Student: The target is a DUF4087 domain-containing protein from Bordetella: MKKIAFVLLAASSLIGAPSFAQDRESRCGWIENDMPSGMTLTDKDGNWTIATMTYAADGFDEHMPEVNAQEACGCLDVEVDKASKRVTRLFGGKVIQKKVCASDPSLR

The starting design is a 94-residue minibinder: EKVEAHFELGDDGTYVWIEIEEDGKKYAALIKVDKNGNAHAEKREKLFNHPYPELDVSDIKLTLKEKDDEIEATLKFKYDGKDYEVNMKRPKNQ

Folding the sequences together gives this model.
């Protein structure tokens, strides 16, 4: 029989609050899976590491879209660390048609 | 068949990427060997999309030797009933 204790856990989830939303951004560009070297996103601002042998962004297993090729075009909802050029957290994303990245002058 | 392996030193252990190519198909595994020598597969399934189906390996042993300018690694494992040994090396600062 489930009791009010589950409600208290739901109240604790308020800690997943505004700070996540304020740091989250959408980034679109070329997604490359070049293991063992790594998986990266290249957008208008540069090359961002998503995962390597020794690193994976938080939420990688839960939220990274399926990338069924060595190269794809996509938009990812992320937090980044600009100093390390790493994606630090993934919230979701989608693979989109390659022509979107191929025709985007900012991705040259 | 062709066998390749690569390793990197992480903060929590040594990570090894193993590839075996059979009949034009590549299979791969990512293995973490912790600081106690315990080995287990890393389940980063989003890295094992086509064309890299996951490789099922067991009996993993890793030996590291530090030299002047490089780190040498000897990886032993079992796959499909066969024993493998792969020697690897990398510069210390990579």
């Amino acid at each position: 029989m489930k009791k009010i204790a589950f409600v208290l856990l739901a109240a604790s989830s308020l800690i997943g609050a505004p700070s996540f939303a304020q740091d989250r951004e959408s980034r679109c560009g070329w997604i490359e899976n070049d293991m063992p070297s790594g998986m990266t996103l290249t957008d208008k601002d540069g090359n961002w590491t998503i995962a390597t042998m020794t690193y994976a962004a938080d939420g990688f297993d839960e939220h990274m879209p399926e990338v069924n090729a060595q190269e794809a075009c996509g938009c990812l909802d992320v937090e980044v660390d600009k100093a390390s050029k790493r994606v630090t957290r993934l919230f979701g994303g989608k693979v989109i048609q390659k022509k979107v990245c191929a025709s985007d002058p900012s991705l040259r | 068949e062709k066998v390749e392996a690569h390793f990197e030193l992480g903060d929590d252990g040594t990570y090894v990427w193993i590839e075996i190519e059979e009949d034009g198909k590549k299979y791969a595994a990512l293995i973490k060997v912790d600081k106690n020598g315990n080995a287990h597969a890393e389940k980063r399934e989003k890295l094992f999309n086509h064309p890299y189906p996951e490789l099922d390996v067991s009996d993993i042993k890793l030996t590291l030797k530090e030299k002047d300018d490089e780190i040498e690694a000897t990886l032993k494992f079992k796959y499909d009933g066969k024993d493998y040994e792969v020697n690897m090396k990398r510069p210390k600062n990579q």

How does it sit?

Tutor: Every structure and outcome here is a prediction, with no measured affinity behind it. The binder's strands lay H6, E8, Y15, W17 and L30 across target loop residues M35, P36, M53 and T54. Binder R44 and K46 hydrogen-bond to the target's backbone, and L47 nestles among target M35, M39 and F60.

Student: Is a mutant with F7Y, Y15N and N49G better, worse or the same?

Tutor: Far worse in prediction, with no reliable placement on the target. Y15 covers target M53 and T54, whereas F7 and N49 only graze the surface. Losing that ring may matter, but the replacements aren't separated.

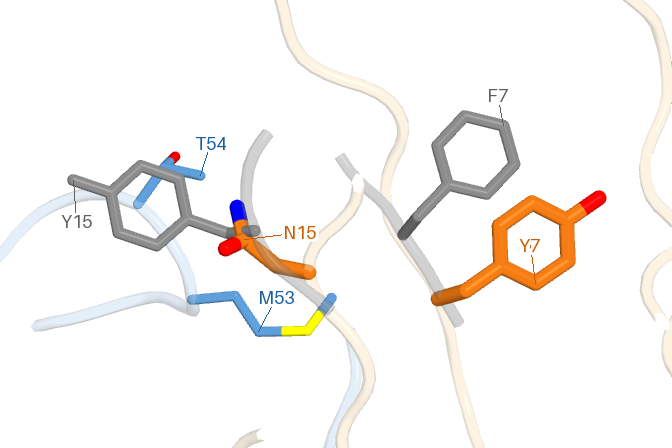
Y15N and F7Y near target M53 and T54, with old side chains gray, new ones orange and target residues blue. Dashes in these pictures mark polar contacts in a single prediction; the text follows the consensus of the predictions, so the two can differ.

Student: Are H6Y, E8R and R44P worth it?

Tutor: Probably not; predicted binding collapses, and the pose is again uncertain. R44 bonds to the backbone of target T52, M53 and Y55, which proline cannot do. Disturbing H6 and E8, against target P36 and M53, could also contribute.

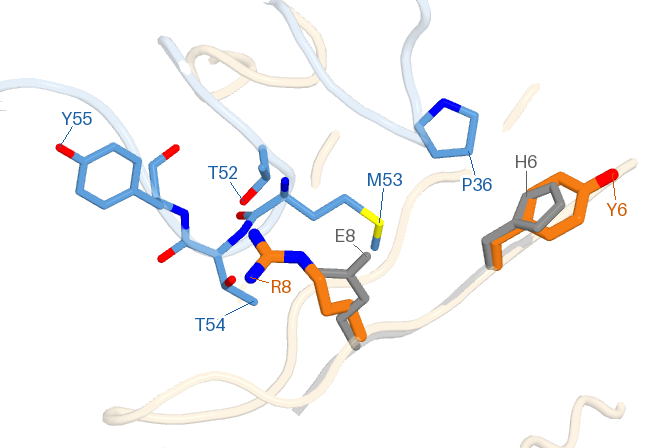
E8R and H6Y laid onto the earlier pose, near target P36, M53 and T54.

Student: How do L9Q, E19W and Y52W change binding?

Tutor: They erode it in the model. Position 9 skims target T54 either way, and both tryptophans lose their predecessors' faint contacts. That hardly explains the decline.

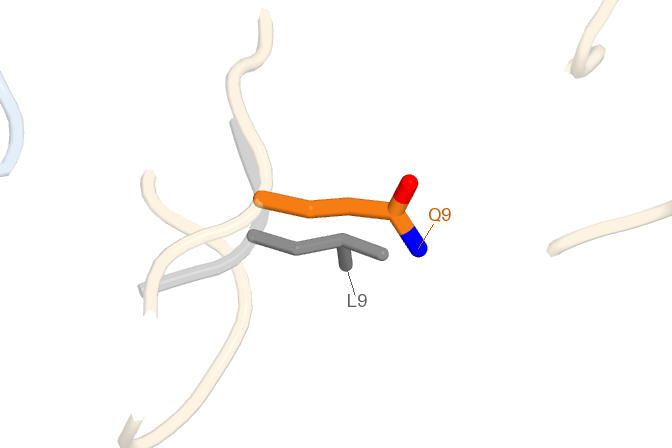
L9Q, with no target residue close enough to draw.

Student: Where does P51G rank?

Tutor: Higher in predicted binding, so it becomes the current lead. This loop proline has no lasting contact, and glycine only brushes target N68. Binder E8 gains a bond to target M53's backbone while R44 loses one. Perhaps a more flexible loop lets the binder settle.

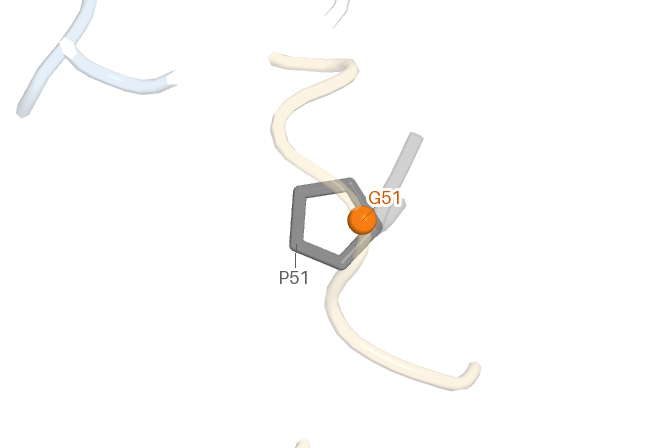
P51G, with no target residue within drawing range.

Student: Are G10A, E45D and H50A worth adding?

Tutor: Probably, yes. A gain is predicted, and all three join the current lead. A10's methyl rests on target T54, which glycine only grazed. A50 keeps touching target N33, adds a backbone hydrogen bond to it, and trades Q70 for V67. D45 makes no lasting contact. The alanines look helpful, though neither is tested alone.

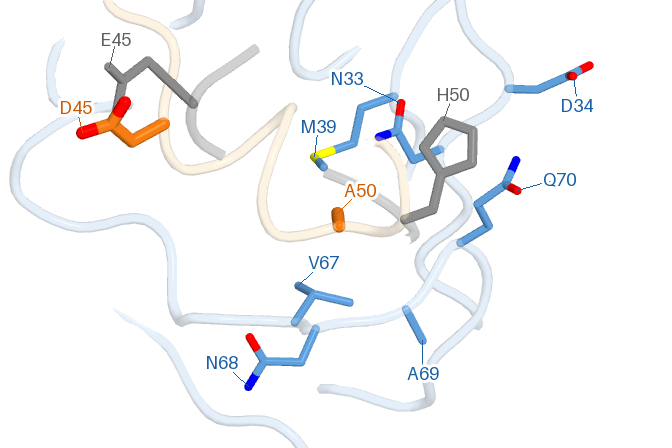
H50A and E45D, with target N33, V67 and Q70.

Student: What do E8M, K46L and N49L do?

Tutor: They sharply weaken predicted binding. K46 lies along target F60, M64 and E66, bonding to the backbone of D61 and M64, while N49 bonds to E66 and N68. Both leucines lose all this, and M8 gives up a hydrogen bond to target T54. These sites seem to need polar groups.

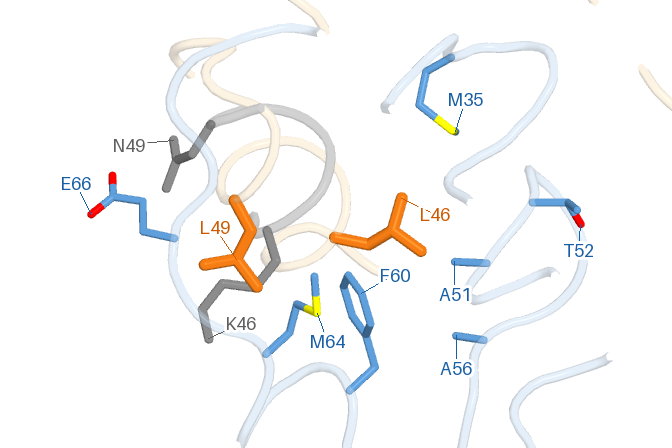
K46L and N49L, with target F60, M64 and E66.

Student: Is H6Y alone better or worse than the current lead?

Tutor: Worse, by prediction. The larger ring reaches target M35 as well as P36, and E8 gains hydrogen bonds. However, A10 and Y15 lose target T54, and W17 loses P36, so the neighbors may pay for the extra reach.

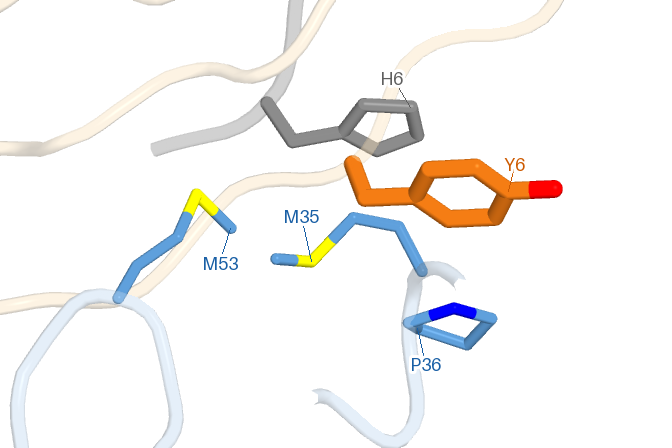
H6Y beside target M35, P36 and M53.

Student: Is L47A worth a try?

Tutor: Probably not; a steep fall is predicted. Alanine on this helix keeps the backbone bond to target N33 and still touches F60, but loses M35 and M39. Binder F48 picks up M35, apparently without replacing leucine's hydrophobic fit.

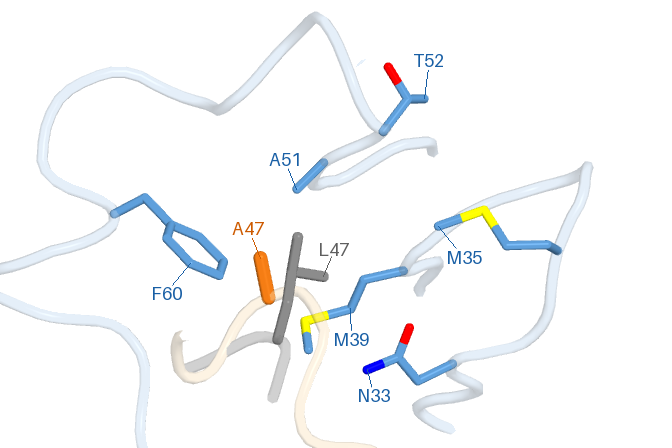
L47A amid target M35, M39 and F60.

Student: What happens with H6Y and L9P together?

Tutor: Modelled binding declines. Y6 again adds target M35, while A10 loses T54 and W17 loses P36. P9 only skims target T54 and may strain its strand, but the outcome resembles H6Y alone.

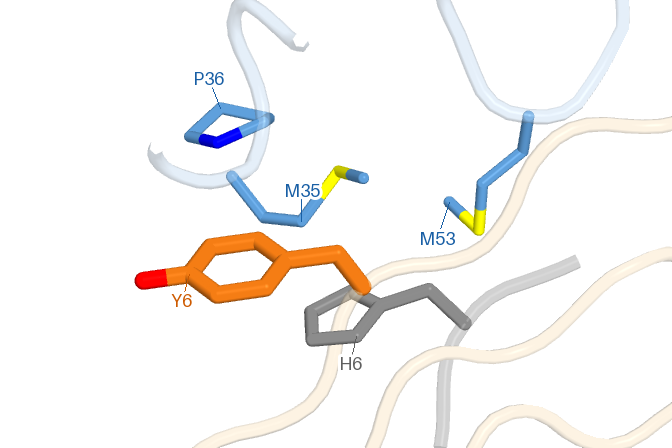
H6Y near target M35, P36 and M53.

Student: How does the H6F, Y15S, K43E mutant compare?

Tutor: It is predicted to be much worse. F6 adds target M35, but S15 loses T54, and E43 loses lysine's faint contact with target D61. Binder D45 now sits near D61, a possible repulsion, and R44 loses backbone bonds. No single cause is isolated.

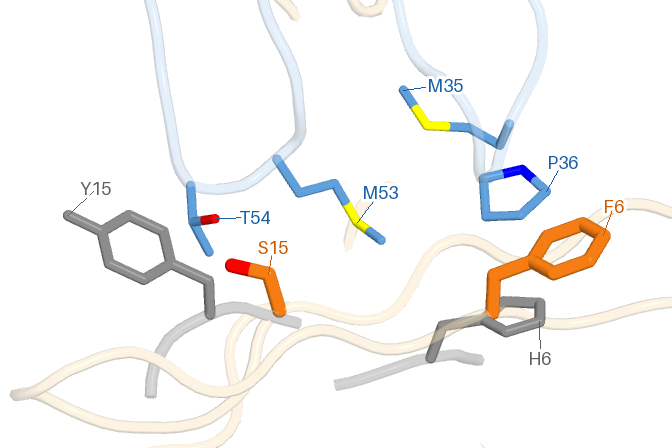
H6F and Y15S, with target M35, P36, M53 and T54.

Student: Would E19K, L47I and A50Q pay off?

Tutor: Probably not; predicted binding falls. The pose shifts, with I47 exchanging target M35 and M39 for M64, and K19 making no lasting contact. Q50 bonds to the backbone of target V67 and N68, but positions 47 and 50 both release N33. Isoleucine's different branching may fit poorly.

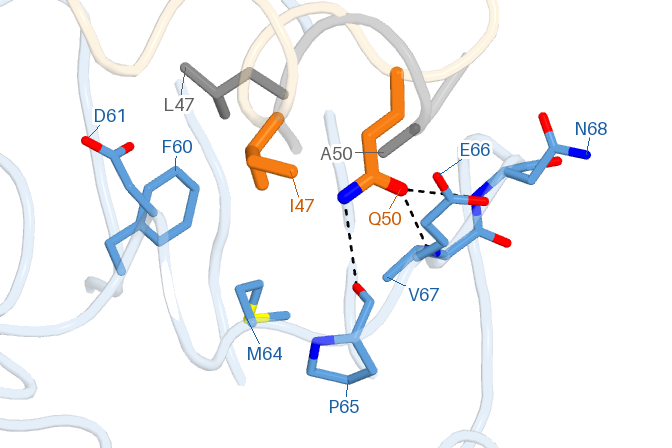
A50Q and L47I, with target F60, M64, V67 and N68.

Student: What is the effect of H6Y, Y27K and P53E?

Tutor: They boost predicted binding, and the current lead takes all three. Y6 now spans target M35, P36 and M53, and binder K26 gains a hydrogen bond to target Q70. Positions 27 and 53 have no lasting contact before or after. Since H6Y alone loses ground, its companions probably help indirectly.

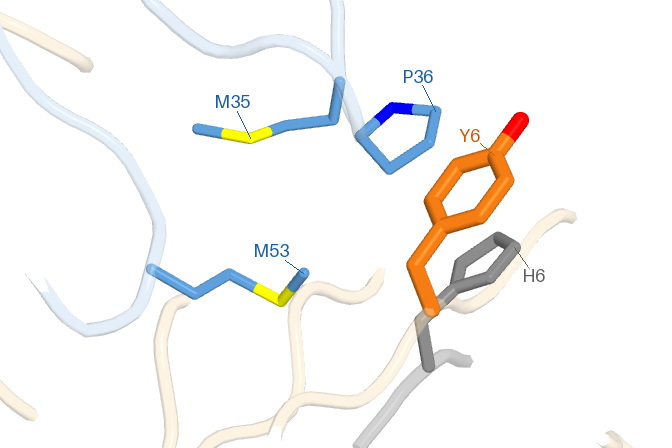
H6Y against target M35, P36 and M53.

Student: Do L9M, A10F and Y15N come out ahead or behind?

Tutor: Far behind in the prediction. The pose moves, F10 meets target Y55 instead of T54, and M9 loses its faint contact. N15 bonds to target T54's backbone but leaves M53. E8 gains a salt bridge to target R86, yet Y6 loses M35 and P36. Hydrophobic coverage seems the more valuable.

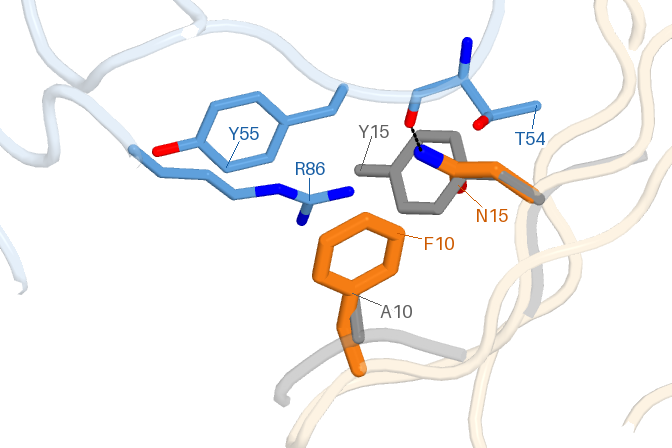
A10F and Y15N near target T54, Y55 and R86, with the old binder laid onto the new pose.

Student: Are K26Q and N49S worthwhile?

Tutor: Not for binding; little change is expected, so the current lead stays. Hydrogen bonds from K26 to target Q70 and from N49's backbone to target N68 fade to glancing contacts. They appear dispensable here.

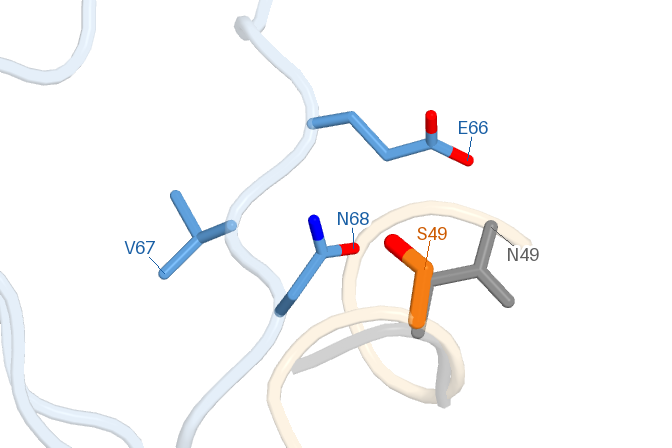
N49S beside target E66, V67 and N68.

Student: How do F48L and R90K affect things?

Tutor: They strengthen predicted binding, and both enter the current lead. Neither position holds the target before or after, and E8 even loses its hydrogen bond to target T54. The contacts don't explain this gain.

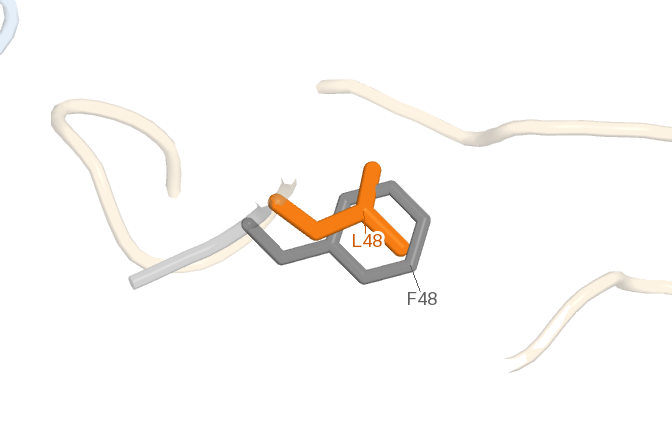
F48L, with no target residue near enough to show.

Student: Is Y52R better, worse or the same?

Tutor: Worse, as computed. Arginine in this loop still touches target Q70, but swaps tyrosine's hydrogen bond there for bonds to N33. Binder K46 loses target D61 and E66, which may outweigh the new bonds.

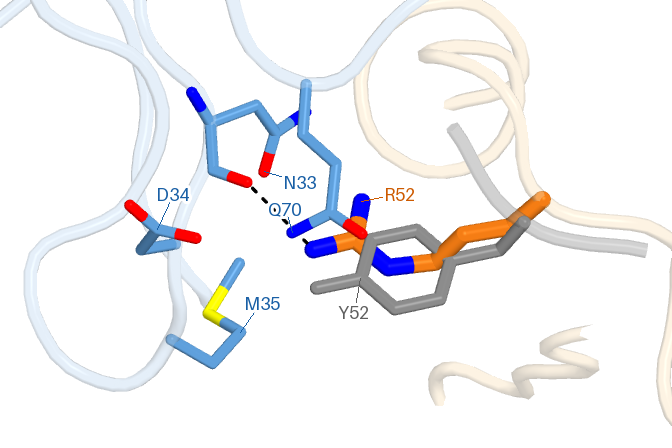
Y52R, with target N33, D34, M35 and Q70.

Student: Are F7L, E19D and K46R worth making?

Tutor: Probably not; a large drop is predicted. Position 7 still grazes target M53, and D19 escapes E19's like-charge approach to target D34. But R46 loses lysine's whole hold on target F60, D61, M64 and E66, suggesting that positive charge alone is insufficient.

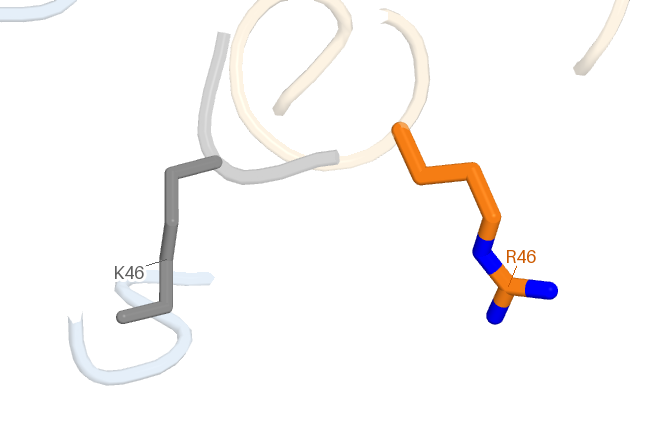
K46R, with the old binder laid onto the new pose and no target residue close enough to draw.

Student: Which design is best overall?

Tutor: The one carrying H6Y, G10A, Y27K, E45D, F48L, H50A, P51G, P53E and R90K. Its predicted binding is far better than the start's, with a confidently modelled interface.

Its sequence is: EKVEAYFELADDGTYVWIEIEEDGKKKAALIKVDKNGNAHAEKRDKLLNAGYEELDVSDIKLTLKEKDDEIEATLKFKYDGKDYEVNMKKPKNQ

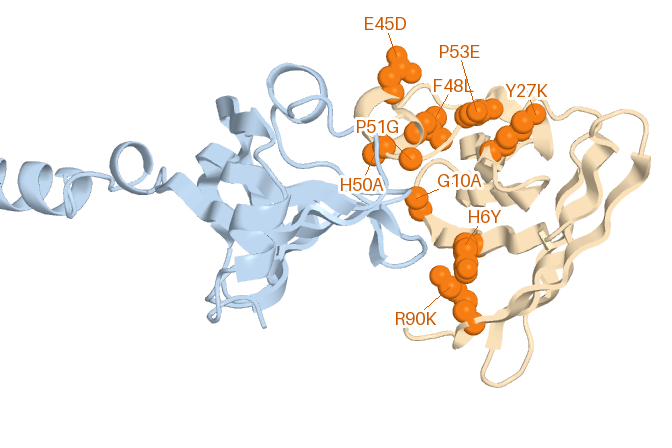
The final complex, with the target pale blue, the binder pale orange and side chains differing from the start as orange spheres.

Student: What does this target want from a binder?

Tutor: The predictions favor aromatic and hydrophobic cover over target M35, P36, M53 and T54, from binder Y15, W17, L30 and a small A10. Tyrosine at binder position 6 is favored only alongside K27 and E53. L47 has the clearest individual support, fitting among target M35, M39 and F60.

Around that patch, they favor R44 and K46 reaching the target's backbone, a small A50 against target N33 and V67, a flexible G51, and Y52 against target Q70. Avoid shrinking L47 or putting arginine at 52. Be wary of replacing Y15, R44 or K46, although that evidence comes from combined replacements. An extra hydrogen bond or salt bridge is no assurance of a predicted gain when established contacts are lost.